Student: The target is a bacterial four helix bundle protein: MKSDNIIEEKTFNLALRIIKLYKYLVQEKKEYIISKQIMRSGTSIGANVAEALEAQSKKDFIAKMSIALKEANETKYWLRLLIASEYIEDRSGKSLKDETIEVIKILTAILKSSRKHEINV

The starting binder is a nanobody, numbered sequentially along its chain: QVQLVESGGGMVQPGGSLRLSCAASGFTFSSYIMHWVRRAPGKGPEWVSTILFTPGLPSYADSVEGRFTISRDNAKNTLYLQMNSLKPEDTALYYCAKANYENPDEDYGYWGQGTQVTVSS

Folding the sequences together gives this model.
Amino acid sequence: MKSDNIIEEKTFNLALRIIKLYKYLVQEKKEYIISKQIMRSGTSIGANVAEALEAQSKKDFIAKMSIALKEANETKYWLRLLIASEYIEDRSGKSLKDETIEVIKILTAILKSSRKHEINV
Amino acid sequence: QVQLVESGGGMVQPGGSLRLSCAASGFTFSSYIMHWVRRAPGKGPEWVSTILFTPGLPSYADSVEGRFTISRDNAKNTLYLQMNSLKPEDTALYYCAKANYENPDEDYGYWGQGTQVTVSS
């Protein structure tokens, strides 16, 4: 996906890679439990970002971006489990985990900047 | 390379108005939350205003709310601060700042050289 917005582009591309991972786990590894969890969490990141980009208030924007961050952290946890349990190869698993970590950093920065008005700094 | 160039400062009487501009280059301006920050003589940096990238929702420090208006033109890669009803307390060096997506522990990734606003009374 091409987008004028970096976080929209990165979270969409991450979702596509998570869909590919889901198919691999189901079809090649016959893994049906963690695969469903990571499919839900990994695709929800970009879905919540897309909603935040349409927000009509700062409160709604922060709420949606906060959900996206929580889903990204959950996705990272599932990737760590899949790597440690040897369901996926270290190299490809680390690549996807690193992409997820980059998304977490950007979402964290967006939320910190959005909340400037909420704290007395 | 990232550049932020502030302009539009000057000397004005209390009650007057100024419009600051910040020309941005070297990054995808439309992807970043942007800030105005000021430094009064002998003081540390003080947050003034923040604007989201999309939707372009603003927030303001209590000391300037109702008097200052932040805006952005993503097509021109330009951030603005309209300052009305200026007070001697607004005398400061005003900086345009880019949110830090690379290190979320830091509030600002880059800022310009600043533009001086002097409200004489």

All structures and outcomes here are computed predictions, with no binding measurements behind them.

Is the binder mutation Tyr32→Ile predicted to improve on the starting sequence?

Tutor: No, it is a setback. Tyr32, in CDR1, grazes the target's Ile6, whereas isoleucine finds no lasting contact, perhaps for lack of reach. The binder's Phe53 picks up target Ile7, but the starting design remains the parent sequence.

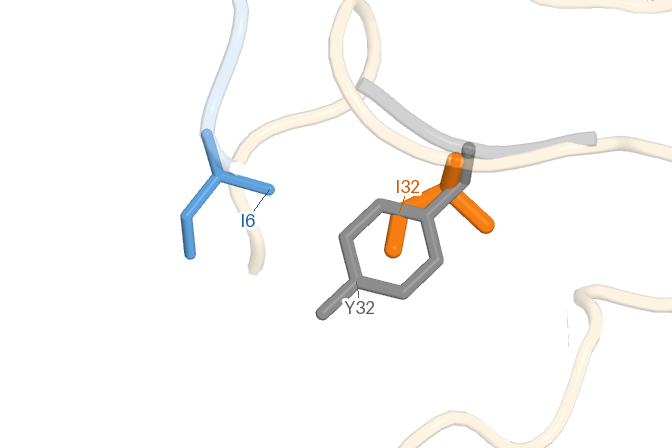
Tyr32→Ile, with the old side chain in gray, the new one in orange and target Ile6 in blue. Throughout, dashed lines are the polar contacts of just the one model drawn; the text goes by what most predictions agree on, which may be fewer bonds.

Student: Good or bad for predicted binding: His35→Asp/Leu52→Ile/Ser59→Thr?

Tutor: Bad, so we drop it. His35 in CDR1 rests against target Ser113 and Lys116, and aspartate holds neither. In CDR2, Ile52 keeps target Phe61 but loses Ser114, while Thr59 settles against target Lys58. Thinner packing around the two serines may be the cause, though no single mutation can be blamed.

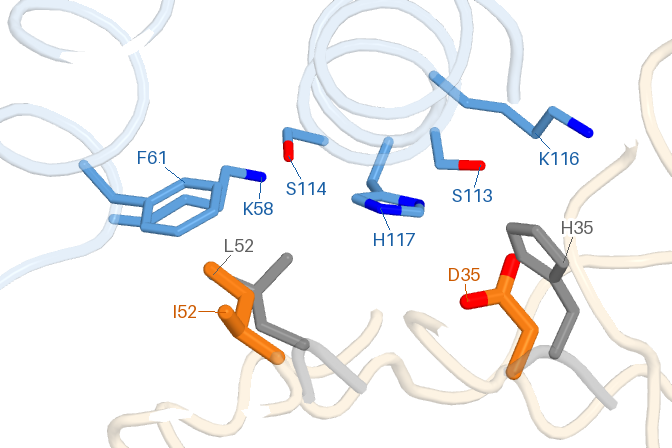
Leu52→Ile and His35→Asp near target Phe61, Ser113, Ser114 and Lys116.

Student: Would ordering Pro58→Thr be expected to give me a better binder?

Tutor: No, an equivalent one. In this background, neither residue at this CDR2 position has a stable contact with the target, and the parent sequence stays.

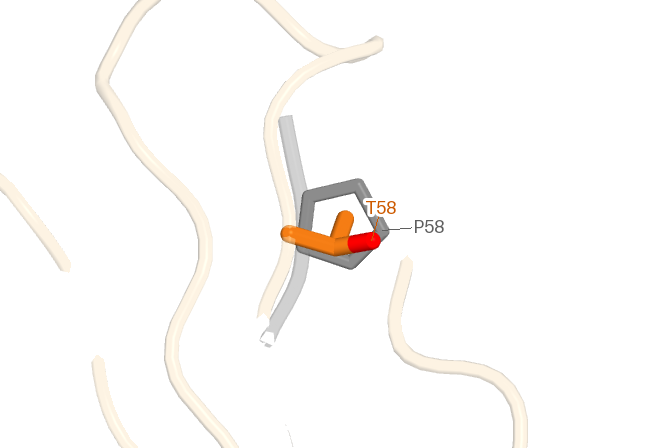
Pro58→Thr, with no target residue close enough to draw.

Student: If the parent sequence acquires Ile33→Tyr/His35→Tyr/Tyr101→Met, which way does modelled binding move?

Tutor: Sharply downward, most likely. In the parent, Ile33 lies against target Ile110 and Ser113, His35 against Ser113 and Lys116, and CDR3's Tyr101 across Ile106, Ala109 and Ile110. The variant cannot be placed reliably, so its contacts are unknown. Two bulky tyrosines might crowd that helix, or the lost ring might matter. We discard it.

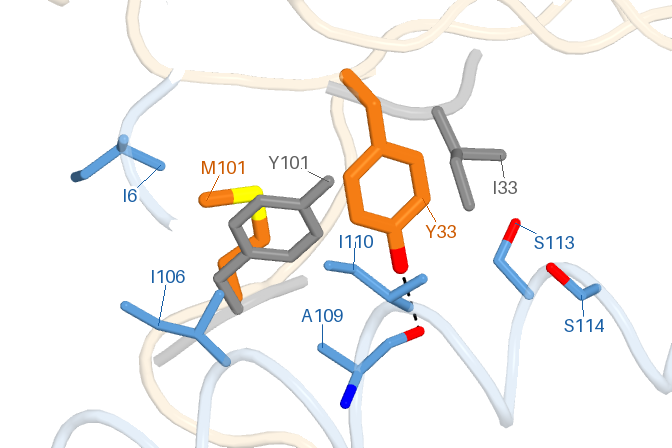
Tyr101→Met and Ile33→Tyr near target Ile106, Ala109, Ile110 and Ser113.

Student: Would Thr54→Asn help or hurt the predicted interaction?

Tutor: Neither, really. Thr54 in CDR2 leans on target Leu53, while asparagine only brushes Ala52, Leu53 and Phe61. That looks like an even trade, and threonine stays.

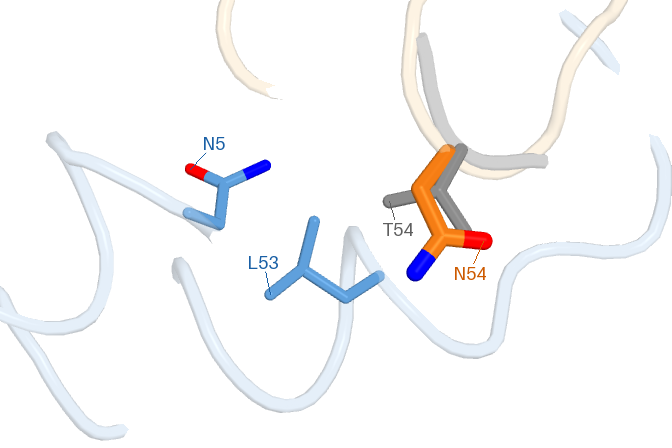
Thr54→Asn beside target Asn5 and Leu53.

Student: Can you tell me whether Ile33→Pro/Ala99→Asn/Glu102→Asp improves or worsens computed binding?

Tutor: It improves it, and this becomes the parent sequence. In CDR3, Ala99 hardly reaches target Ser113, but asparagine's amide hydrogen-bonds to it. Pro33 keeps contact with that serine and gives up target Ile110. Asp102, like the glutamate, only skims target Lys105. The binder's Pro55 also replaces its Phe53 against target Phe61. The hydrogen bond is a tempting explanation, but this step cannot divide the credit.

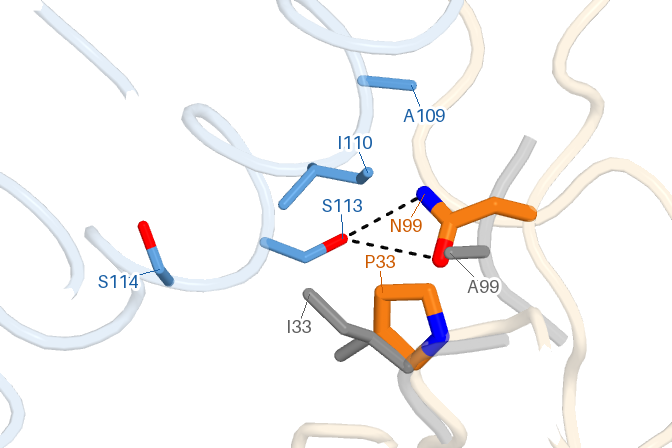
Ile33→Pro and Ala99→Asn near target Ala109, Ile110, Ser113 and Ser114.

Student: Is Ser31→Asp/Pro58→Thr/Pro104→Glu predicted to improve on that parent?

Tutor: No, it does worse and is dropped. In CDR1, Asp31 keeps serine's contacts with target Ile6, but both it and the binder's Ser30 lose hydrogen bonds to the backbone of target Asp4. In CDR3, Pro104 covers target Lys105, Thr108 and Ala109, while glutamate holds only Lys105. Position 58 still just grazes target Lys58. A looser hold in two loops may explain the decline.

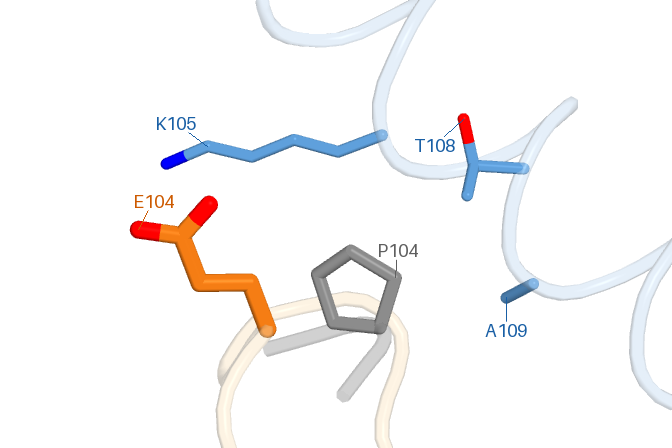
Pro104→Glu beside target Lys105, Thr108 and Ala109.

Student: Good or bad for modelled binding: Pro58→Thr alone, on the current parent?

Tutor: Good, and it joins the parent sequence. The faint contact with target Lys58 becomes a hydrogen bond from Thr58's backbone. Unlike proline, threonine has a backbone NH and some flexibility, which may let CDR2 resettle. The binder's Phe53 gains target Phe61 and Met65, while its Pro55 leaves Leu53 and Phe61. Since this mutation is neutral in the starting design, its value evidently depends on the background.

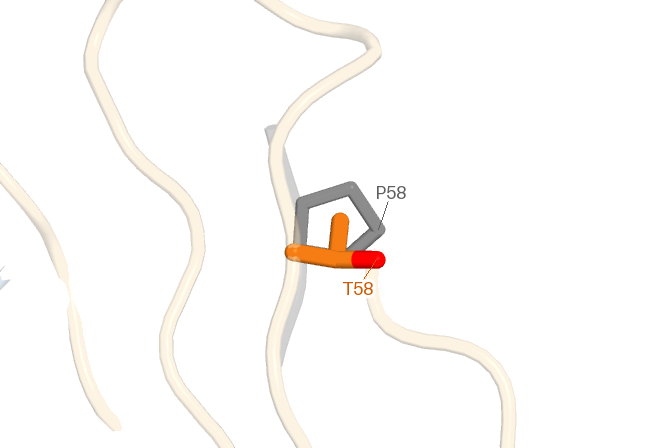
Pro58→Thr, with no target residue near enough to be shown.

Student: Would ordering Thr50→Asn/Thr54→Phe/Leu57→Trp be expected to give me a better binder?

Tutor: No, a worse one, so the parent stands. Each CDR2 replacement gains something: Asn50 hydrogen-bonds to the backbone of target Ser113, Phe54 presses on target Leu53 and Phe61, and Trp57 adds target Ala55 to leucine's partners. However, the binder's Thr58 and Asp105 lose their backbone hydrogen bonds to target Lys58 and Lys112, and Phe53 loses target Met65. The local gains may come at the expense of overall fit.

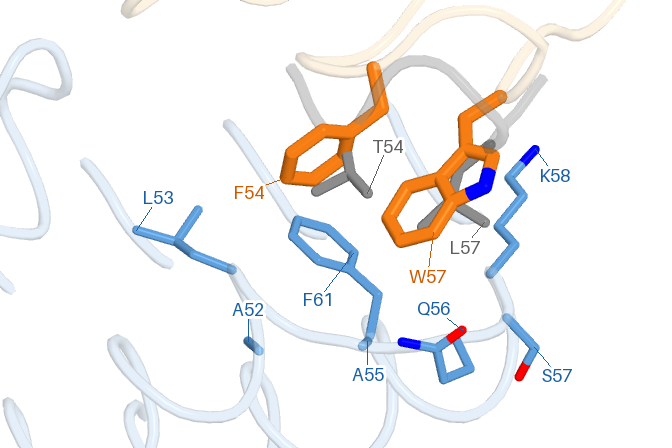
Leu57→Trp and Thr54→Phe near target Leu53, Ala55, Ser57, Lys58 and Phe61.

Student: If the parent sequence acquires just Pro104→Glu, which way does predicted binding move?

Tutor: Downward, most likely, so proline stays. Both residues lie against target Lys105, Thr108 and Ala109, so the contacts don't explain it. Proline's rigid ring may help shape CDR3.

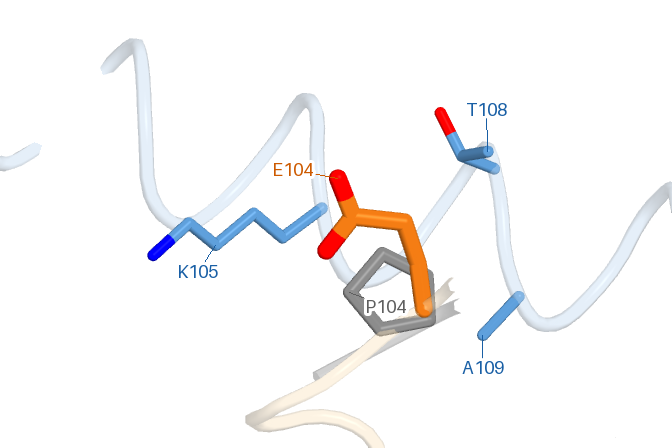
Pro104→Glu with target Lys105, Thr108 and Ala109.

Student: Would Thr54→Asn help or hurt the modelled interaction in this parent?

Tutor: Neither, really. Threonine's glancing contacts become hydrogen bonds to the backbone of target Ala52, Leu53 and Ala55, plus packing against Phe61. The binder's Tyr60 gains a backbone bond to target His117, while Thr58 loses its own to target Lys58. Polar groups give up water to form such bonds, which may cancel the benefit. Threonine stays.

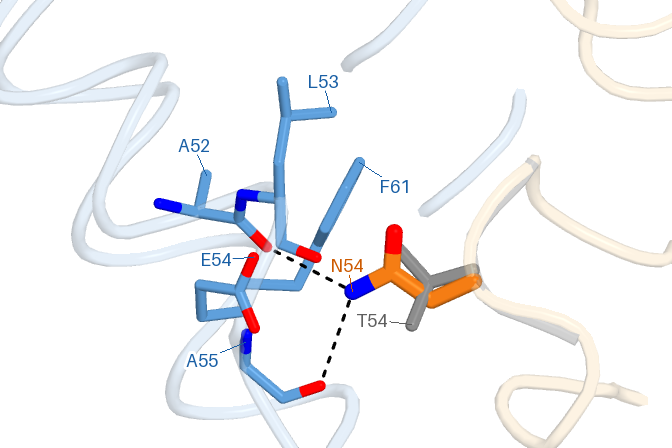
Thr54→Asn near target Ala52, Leu53, Ala55 and Phe61.

Student: Does Asn99→Gln improve or worsen computed binding?

Tutor: Neither; it looks neutral and isn't kept. The longer amide still hydrogen-bonds to target Ser113 and also reaches Ala109. That may be offset by the binder's Asp105 losing its backbone bond to target Lys112.

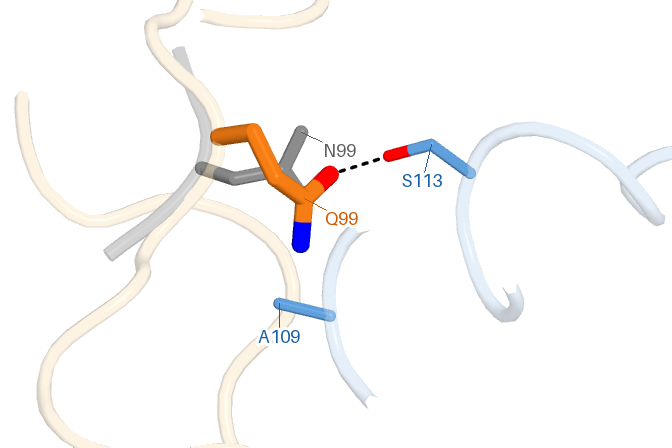
Asn99→Gln beside target Ala109 and Ser113.

Student: Is Leu52→Phe predicted to be an improvement on the parent sequence?

Tutor: No, it is a large setback, and leucine stays. Both side chains meet target Phe61, Ser113 and Ser114. Elsewhere, the binder's Ser59 gains a hydrogen bond to target Lys58 and Tyr32 loses target Ile6, which hardly explains so large a drop. Leucine's shape may simply fit best, as the earlier variant containing Ile52 also does worse.

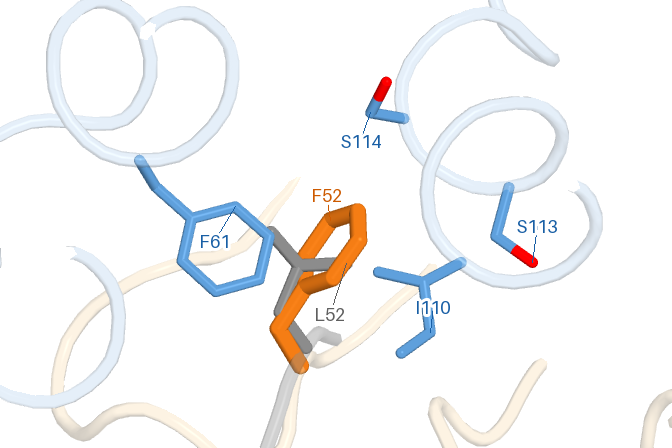
Leu52→Phe among target Phe61, Ile110, Ser113 and Ser114.

Student: Good or bad for predicted binding: Thr50→Asn by itself?

Tutor: Very bad, so we drop it. Threonine lightly touches target Ser113 and His117, while asparagine hydrogen-bonds to the backbone of Ser113. The binder's Ser59 and Asn99 also gain bonds, to target Lys58 and the Ala109 backbone. These contacts don't account for the loss. Perhaps the β-branched threonine supports the nanobody's own strand better.

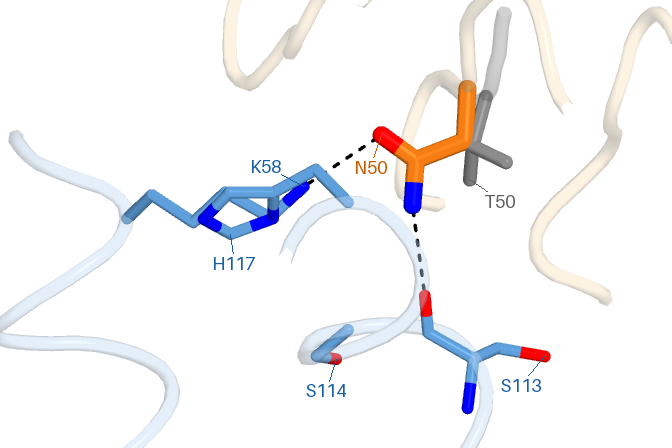
Thr50→Asn near target Lys58, Ser113, Ser114 and His117.

Student: Would ordering Pro55→Asn be expected to give me a better binder?

Tutor: Yes, a better one, and it becomes the parent sequence. Neither residue holds a lasting contact with the target, and the binder's Phe53 even loses target Met65, so the contacts offer no explanation. Removing proline may let CDR2 relax.

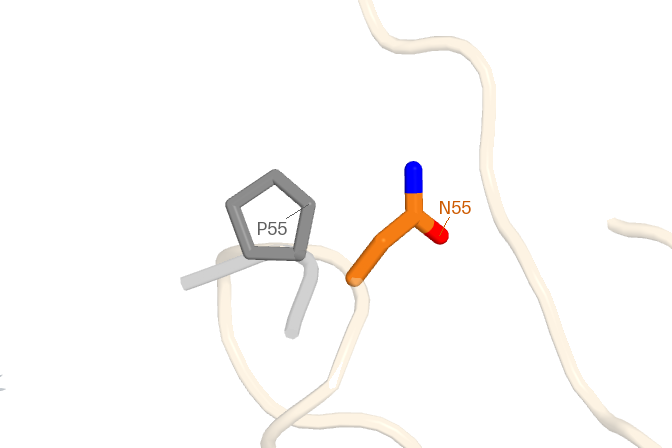
Pro55→Asn, with no target residue close enough to appear.

Student: If the parent sequence acquires Asn99→Gly, which way does modelled binding move?

Tutor: Probably nowhere, and asparagine stays. Glycine loses the hydrogen bond to target Ser113, while the binder's His35 and Pro104 slip off target Ser113 and Ala109, respectively. The bond therefore seems dispensable here, a reason not to credit it with the earlier triple mutation's gain.

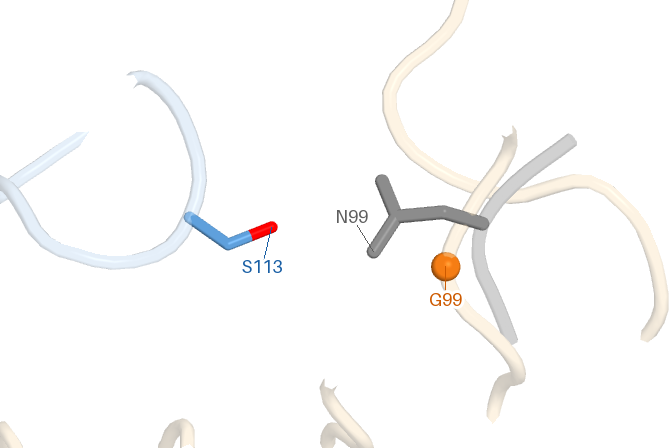
Asn99→Gly beside target Ser113.

Student: Which design comes out best overall?

Tutor: The one carrying Ile33→Pro/Pro55→Asn/Pro58→Thr/Ala99→Asn/Glu102→Asp. It is predicted to bind far better than the start, with a confidently modelled interface.

Its sequence is: QVQLVESGGGMVQPGGSLRLSCAASGFTFSSYPMHWVRRAPGKGPEWVSTILFTNGLTSYADSVEGRFTISRDNAKNTLYLQMNSLKPEDTALYYCAKNNYDNPDEDYGYWGQGTQVTVSS

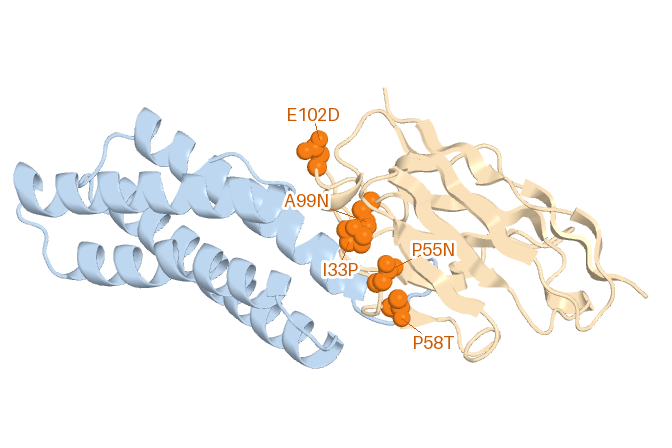
The whole final complex, with the target in pale blue, the binder in pale orange and the side chains that differ from the start as orange spheres.

Student: So what does this target want from a binder?

Tutor: The predictions favor hydrophobic cover for two patches. The binder's Leu52, Phe53 and Leu57 gather around target Phe61, while its Tyr101 and Pro104 lie along the target helix from Lys105 to Ile110. Target Ser113 is cradled by the binder's modestly sized Pro33, His35, Thr50 and Leu52. Position 99 nearby accepts asparagine, glutamine or glycine.

Polar partners complete the interface. The binder's Ser30 and Ser31 hydrogen-bond to the target backbone around Asp4, and its Asp107 and Asp62 form salt bridges with target Lys112 and Lys116. Framework Trp47 and CDR3's Tyr108 meet target His117 and Ile119. Of these, only Ser31 is varied, and never alone.

In this background, the predictions also favor asparagine at 55 and threonine at 58 over proline. They disfavor phenylalanine at 52, asparagine at 50, isoleucine at 32, glutamate at 104, and tyrosines at 33 and 35 combined with methionine at 101. Avoid choosing a mutation just because it adds hydrogen bonds, since side-chain fit and loop shape appear to count for more in the predicted binding.